# Nanobody substitutions against a ketohydroxyglutarate aldolase

Target, ketohydroxyglutarate aldolase from Pseudonocardiaceae: MTHRILVTLDDTGLSHLDKVVADLREAGMRIEQVIEPVGTITGSAPEEALAAVQEVEGVDYVEPEQAPYQLPDPDSDIQ

Starting nanobody, numbered sequentially along the chain: QVQLVESGGGLVQAGGSLRLSCAASGRTSGILFTAWFRQAPGKEREFVAAVFSSGSTSYADSVKGRFTISRDNAKNTVFLQMNSLKPEDTAVYYCAALSWYTSSDRYPSYLYWGQGTQVTVSS

All structures and binding effects here are computed, and none is measured.

## The CDR loops and the target's strands

Trial 1 changes Leu98 to Ile in CDR3 of the starting design, our first template, and is predicted to be harmful. Leu98 rests against the target's Ile35, whereas the variant has no reliable pose. Both side chains are equally large, so branching nearer the backbone may spoil the fit. The template keeps Leu98.

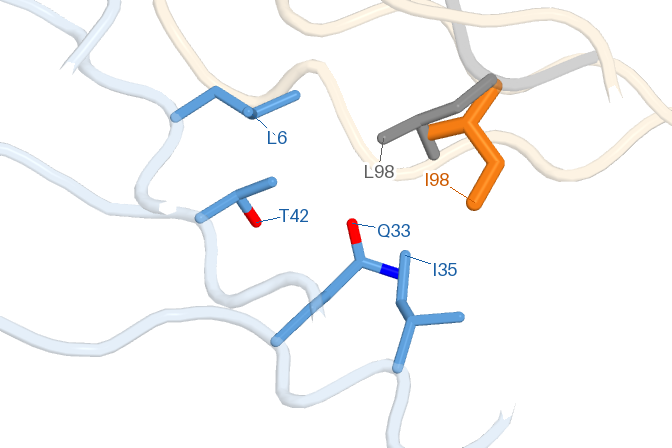
Leu98 to Ile near the target's Gln33, Ile35 and Thr42, with the old side chain gray, the new one orange and target residues blue. Throughout, dashed lines are the polar contacts of just the one model drawn; only those that persist from model to model count as bonds in the text.

In trial 2, Pro108 to Tyr in CDR3 is disfavored by the calculation. Proline lies against the target's Glu32 and makes a backbone hydrogen bond to its Arg4. With tyrosine the nanobody cannot be placed with confidence, perhaps because the ring is too bulky. Proline stays.

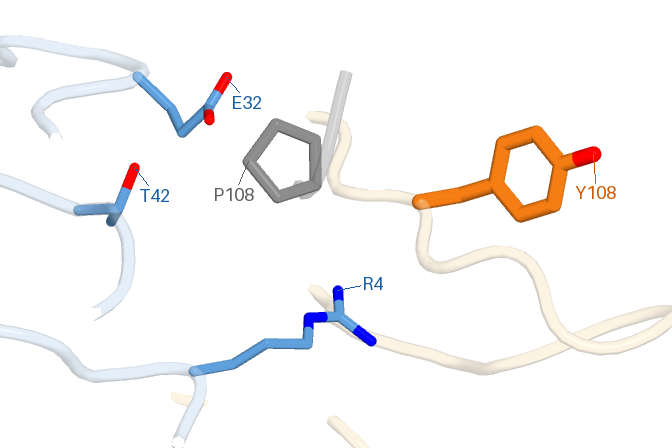
Pro108 to Tyr beside the target's Arg4, Glu32 and Thr42.

Trial 3 pairs Arg27 to Tyr in CDR1 with Ser53 to Asp in CDR2, and the pair is predicted to be harmless. Position 27 makes no lasting target contact in either form. Ser53 hydrogen-bonds to the target's Glu63, while aspartate brings a like charge near it, so the contacts do not explain the lack of a penalty. Neither substitution is kept.

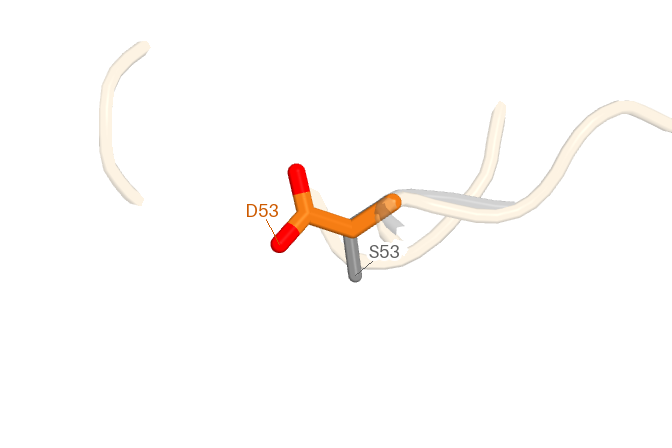
Ser53 to Asp, with no target residue near enough to draw.

Trial 4 combines Leu32 to Ser in CDR1 with Tyr110 to Phe in CDR3, and comes out behind in the prediction. Leu32 meets the target's Leu6, and Tyr110 only grazes its Gln33. The variant has no dependable pose. Losing the leucine pairing is a plausible cause, but the effects cannot be separated, and both substitutions are dropped.

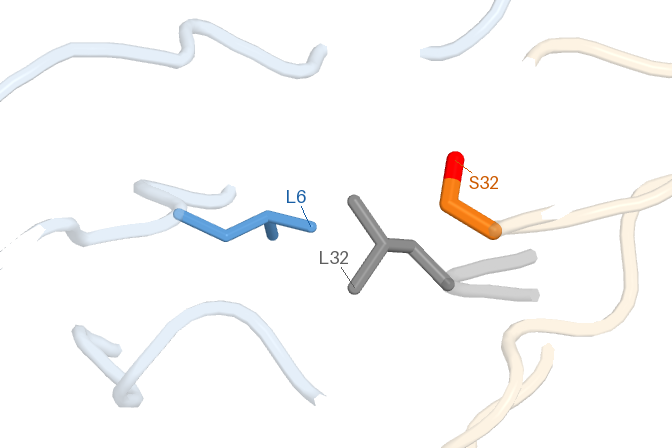
Leu32 to Ser next to the target's Leu6.

With Trp100 to Ile in CDR3, trial 5, the modelled interaction gets weaker. Tryptophan spreads across the target's Arg4, Ile5, Leu6 and Glu65, and its backbone hydrogen-bonds to Arg4. Isoleucine leaves the pose uncertain, probably because it cannot cover so broad a surface. Trp100 remains.

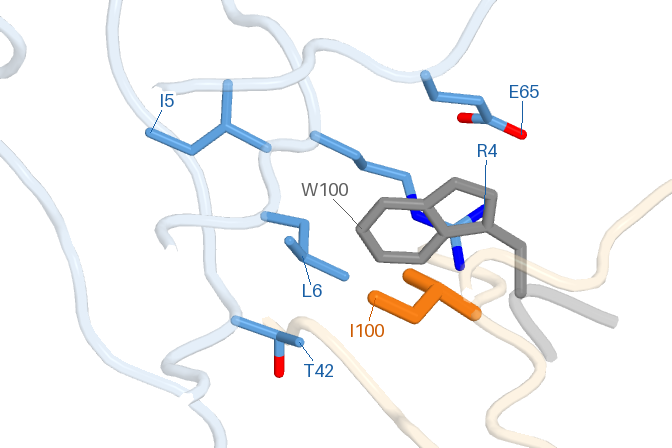
Trp100 to Ile among the target's Arg4, Ile5, Leu6, Thr42 and Glu65.

Trial 6, Phe52 to Trp in CDR2, is predicted to be harmful. Phenylalanine sits against the target's Thr8 and Val38, and no trustworthy pose emerges with tryptophan. The larger ring may not fit, and the template is unchanged.

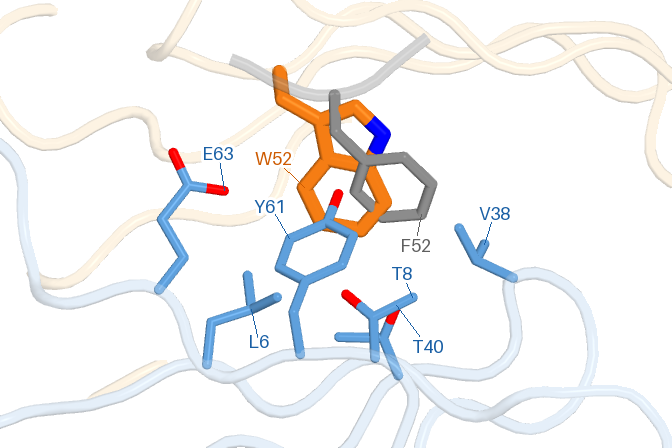
Phe52 to Trp with the target's Leu6, Thr8, Val38, Thr40, Tyr61 and Glu63.

## CDR2 and the edges of the interface

Trial 7 makes two CDR2 substitutions, Ser54 to Arg and Ser58 to Lys, and is favored by the calculation. Position 54 trades a hydrogen bond to the target's Tyr61 for packing against it. Position 58, previously without a steady partner, now hydrogen-bonds to the target backbone at Leu9 and Val38, and the pose shifts. Long, basic side chains plausibly suit this acidic target, though this trial cannot divide the credit. Both enter the template.

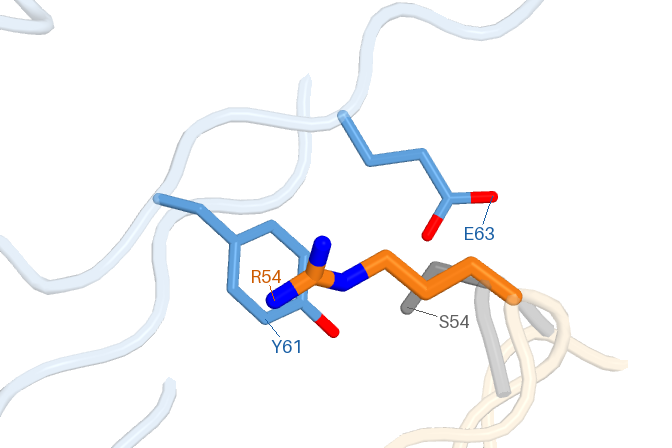
Ser54 to Arg beside the target's Tyr61 and Glu63.

In trial 8, Tyr107 to Gly in CDR3 comes out level in the prediction. Neither residue touches the target consistently, so the ring seems dispensable in this template. The substitution is not adopted.

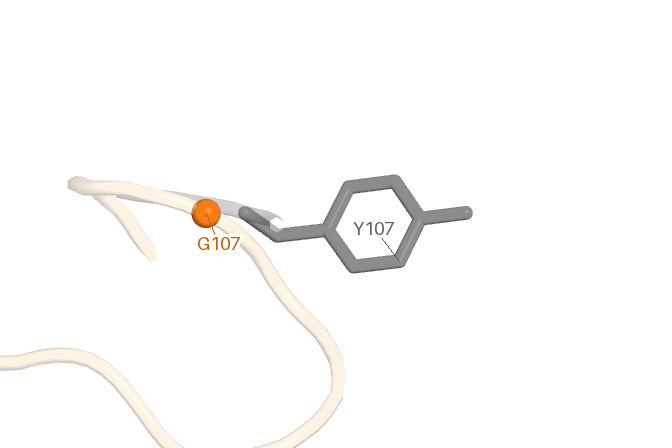
Tyr107 to Gly, with no target residue within drawing range.

Trial 9, Phe52 to Leu, leaves the modelled interaction about the same. Phenylalanine now reaches the target's Thr8, Val38 and Thr40, but leucine reaches only Thr8. The nanobody's Ala50 picks up Val38, while its Phe37 loses Pro37 and Val38 and its Ser109 loses a hydrogen bond to Thr42. Position 52 apparently tolerates shrinking better than growing, but the template retains phenylalanine.

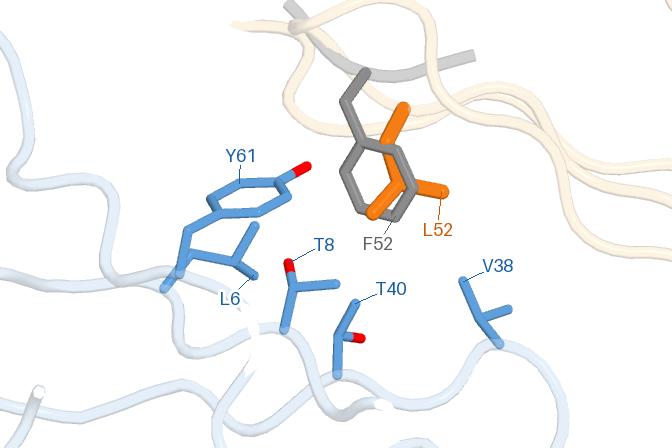
Phe52 to Leu with the target's Leu6, Thr8, Val38, Thr40 and Tyr61.

Ser53 to Arg, trial 10, is predicted to be helpful. The hydrogen bond to the target's Glu63 becomes a salt bridge, and that charge pairing probably explains the gain. Since aspartate was tolerated in trial 3, a positive charge here looks like a bonus rather than a requirement. Arg53 joins the template.

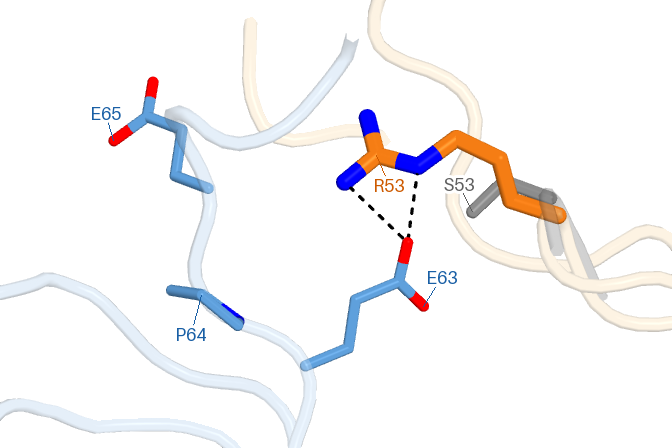
Ser53 to Arg near the target's Glu63, Pro64 and Glu65.

## Around the target's Arg4, Leu6 and Tyr61

Trial 11 changes Pro108 to Asp, and the modelled interaction gets stronger. In this template proline only leans on the target's Glu32. Aspartate restores the backbone hydrogen bond to Arg4, although it sits near the like charge of Glu32. The pose shifts, and the nanobody's Phe52 loses the target's Thr40. A small residue with a free backbone NH may settle here more easily than proline or bulky tyrosine. Asp108 is carried forward.

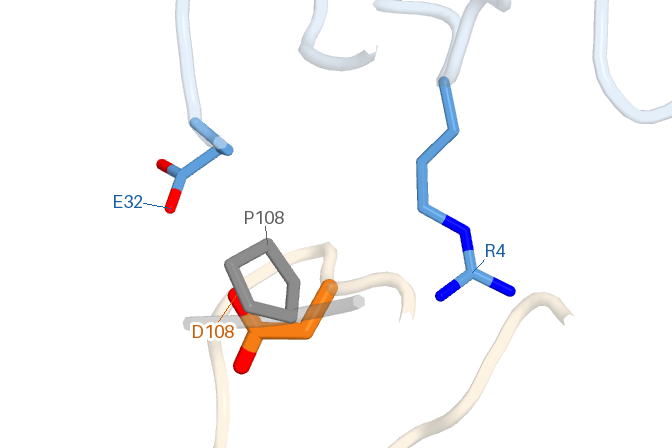
Pro108 to Asp beside the target's Arg4 and Glu32.

Trial 12 repeats Tyr107 to Gly on the new template, where it comes out behind in the prediction. Tyrosine now brushes the target's Arg4 and Glu32. Glycine makes its own backbone hydrogen bond to Arg4, but the pose shifts, the nanobody's Tyr101 and Asp108 lose theirs, and its Ser109 no longer packs against Thr42. Tyr107 stays, and may support a loop arrangement that mattered less in trial 8.

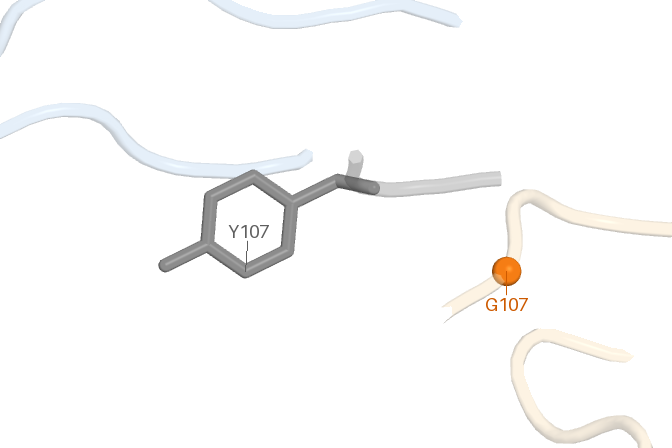
Tyr107 to Gly, with no target residue close enough to appear.

Leu32 to Phe, trial 13, is strongly disfavored by the calculation. The ring keeps the contact with the target's Leu6 and adds Glu65, and the nanobody's Asp108 gains a salt bridge to Arg4. However, the pose moves, Arg54 comes away from the target's Glu63, and Trp100 from its Ile5 and Thr42. The extra bulk appears to displace more valuable packing, so leucine remains.

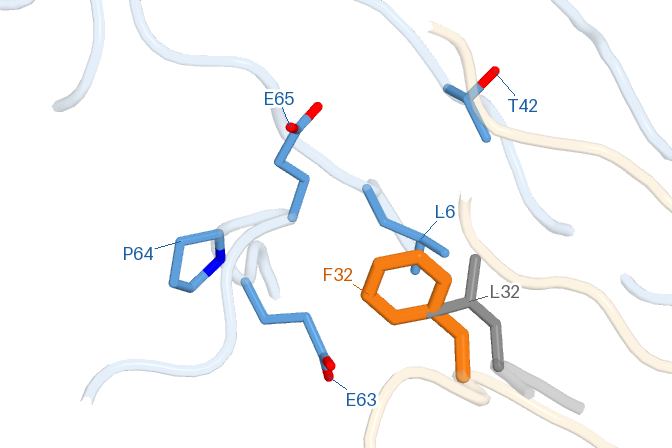
Leu32 to Phe among the target's Leu6, Thr42, Glu63, Pro64 and Glu65.

In trial 14, Tyr101 to Val in CDR3 is predicted to be harmless. Both residues hydrogen-bond to the target's Arg4 through the backbone, which suggests that the side chain matters little. The template keeps tyrosine.

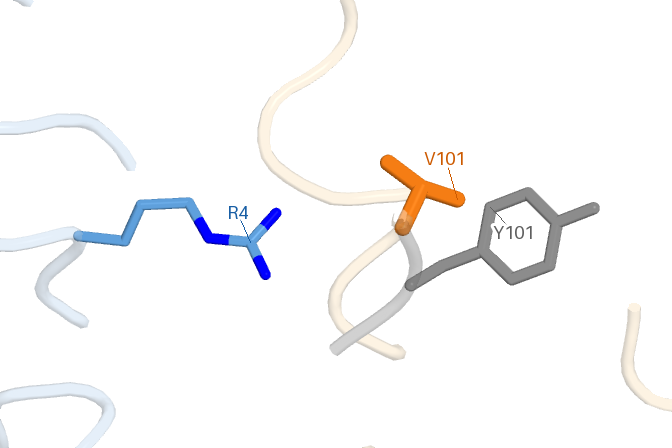
Tyr101 to Val next to the target's Arg4.

Trial 15 reverts Arg54 to Ser, and the modelled interaction gets much weaker. Arginine lies along the target's Tyr61 and Glu63, whereas serine offers only the hydrogen bond to Tyr61. The nanobody's Asp108 also loses its backbone bond to Arg4. This isolates Arg54 as important in the present template, probably for its reach and packing, and it stays.

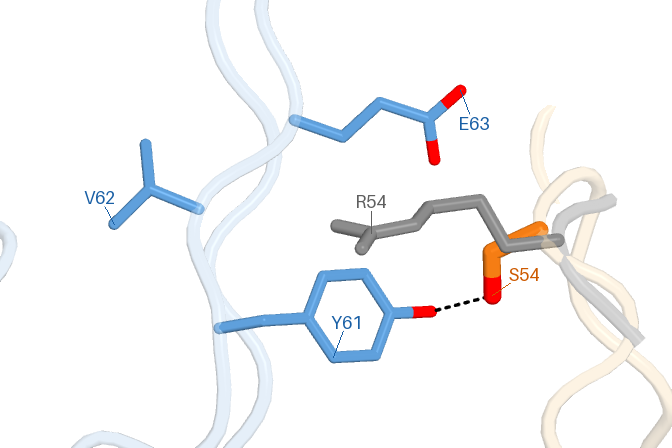
Arg54 to Ser beside the target's Tyr61, Val62 and Glu63.

Trial 16 combines Ser104 to Arg with Tyr107 to Gly, both in CDR3, and is predicted to be harmful. Position 104 has no stable target contact before or after. Gly107 again replaces light touches on the target's Arg4 and Glu32 with a backbone hydrogen bond to Arg4, while the nanobody's Arg54 loses Glu63. Glycine alone was unfavorable in trial 12, so Arg104 need not be to blame. Neither is kept.

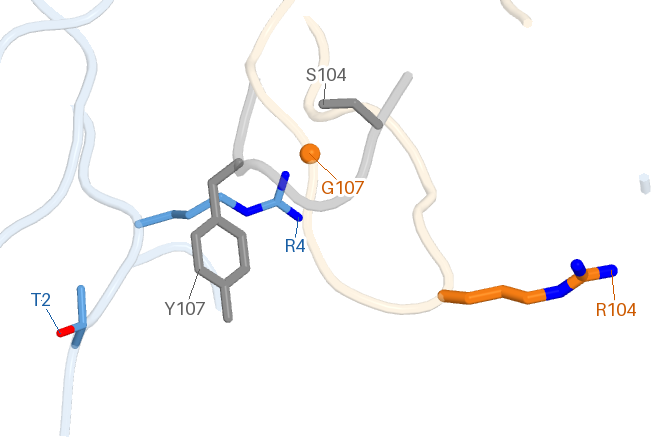
Ser104 to Arg and Tyr107 to Gly, with the target's Thr2 and Arg4.

## The interface as a whole

The best design is the template from trial 11, carrying Arg53, Arg54, Lys58 and Asp108. It comes out far ahead of the start in the prediction, with a confidently modelled interface.

Final nanobody: QVQLVESGGGLVQAGGSLRLSCAASGRTSGILFTAWFRQAPGKEREFVAAVFRRGSTKYADSVKGRFTISRDNAKNTVFLQMNSLKPEDTAVYYCAALSWYTSSDRYDSYLYWGQGTQVTVSS

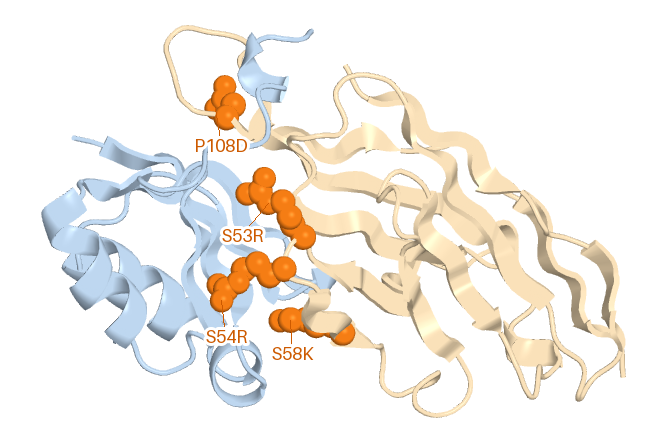
The final complex, with the target pale blue, the nanobody pale orange and the substituted side chains as orange spheres.

The predictions favor a closely fitted hydrophobic center: Leu32 against the target's Leu6, Leu98 against Ile35, Phe or Leu at 52 against Thr8, and a broad Trp100 across Arg4, Ile5, Thr42 and Glu65. The nanobody's Phe33, Phe37 and Phe47, never varied, cover the target's short helix around Val38.

In CDR2 they favor long, basic side chains, with Arg53 pairing with the target's Glu63 and Arg54 lying along Tyr61 and Glu63. Lys58 reaches the target backbone, though it was never tested alone. In CDR3 they favor backbone hydrogen bonds to the target's Arg4 from positions 101 and 108, with aspartate at 108 and Tyr107 retained beside it.

The calculations argue against larger aromatic residues at nanobody positions 32, 52 and 108, isoleucine at 98 or 100, serine at 54, and glycine at 107 once the other substitutions are in place.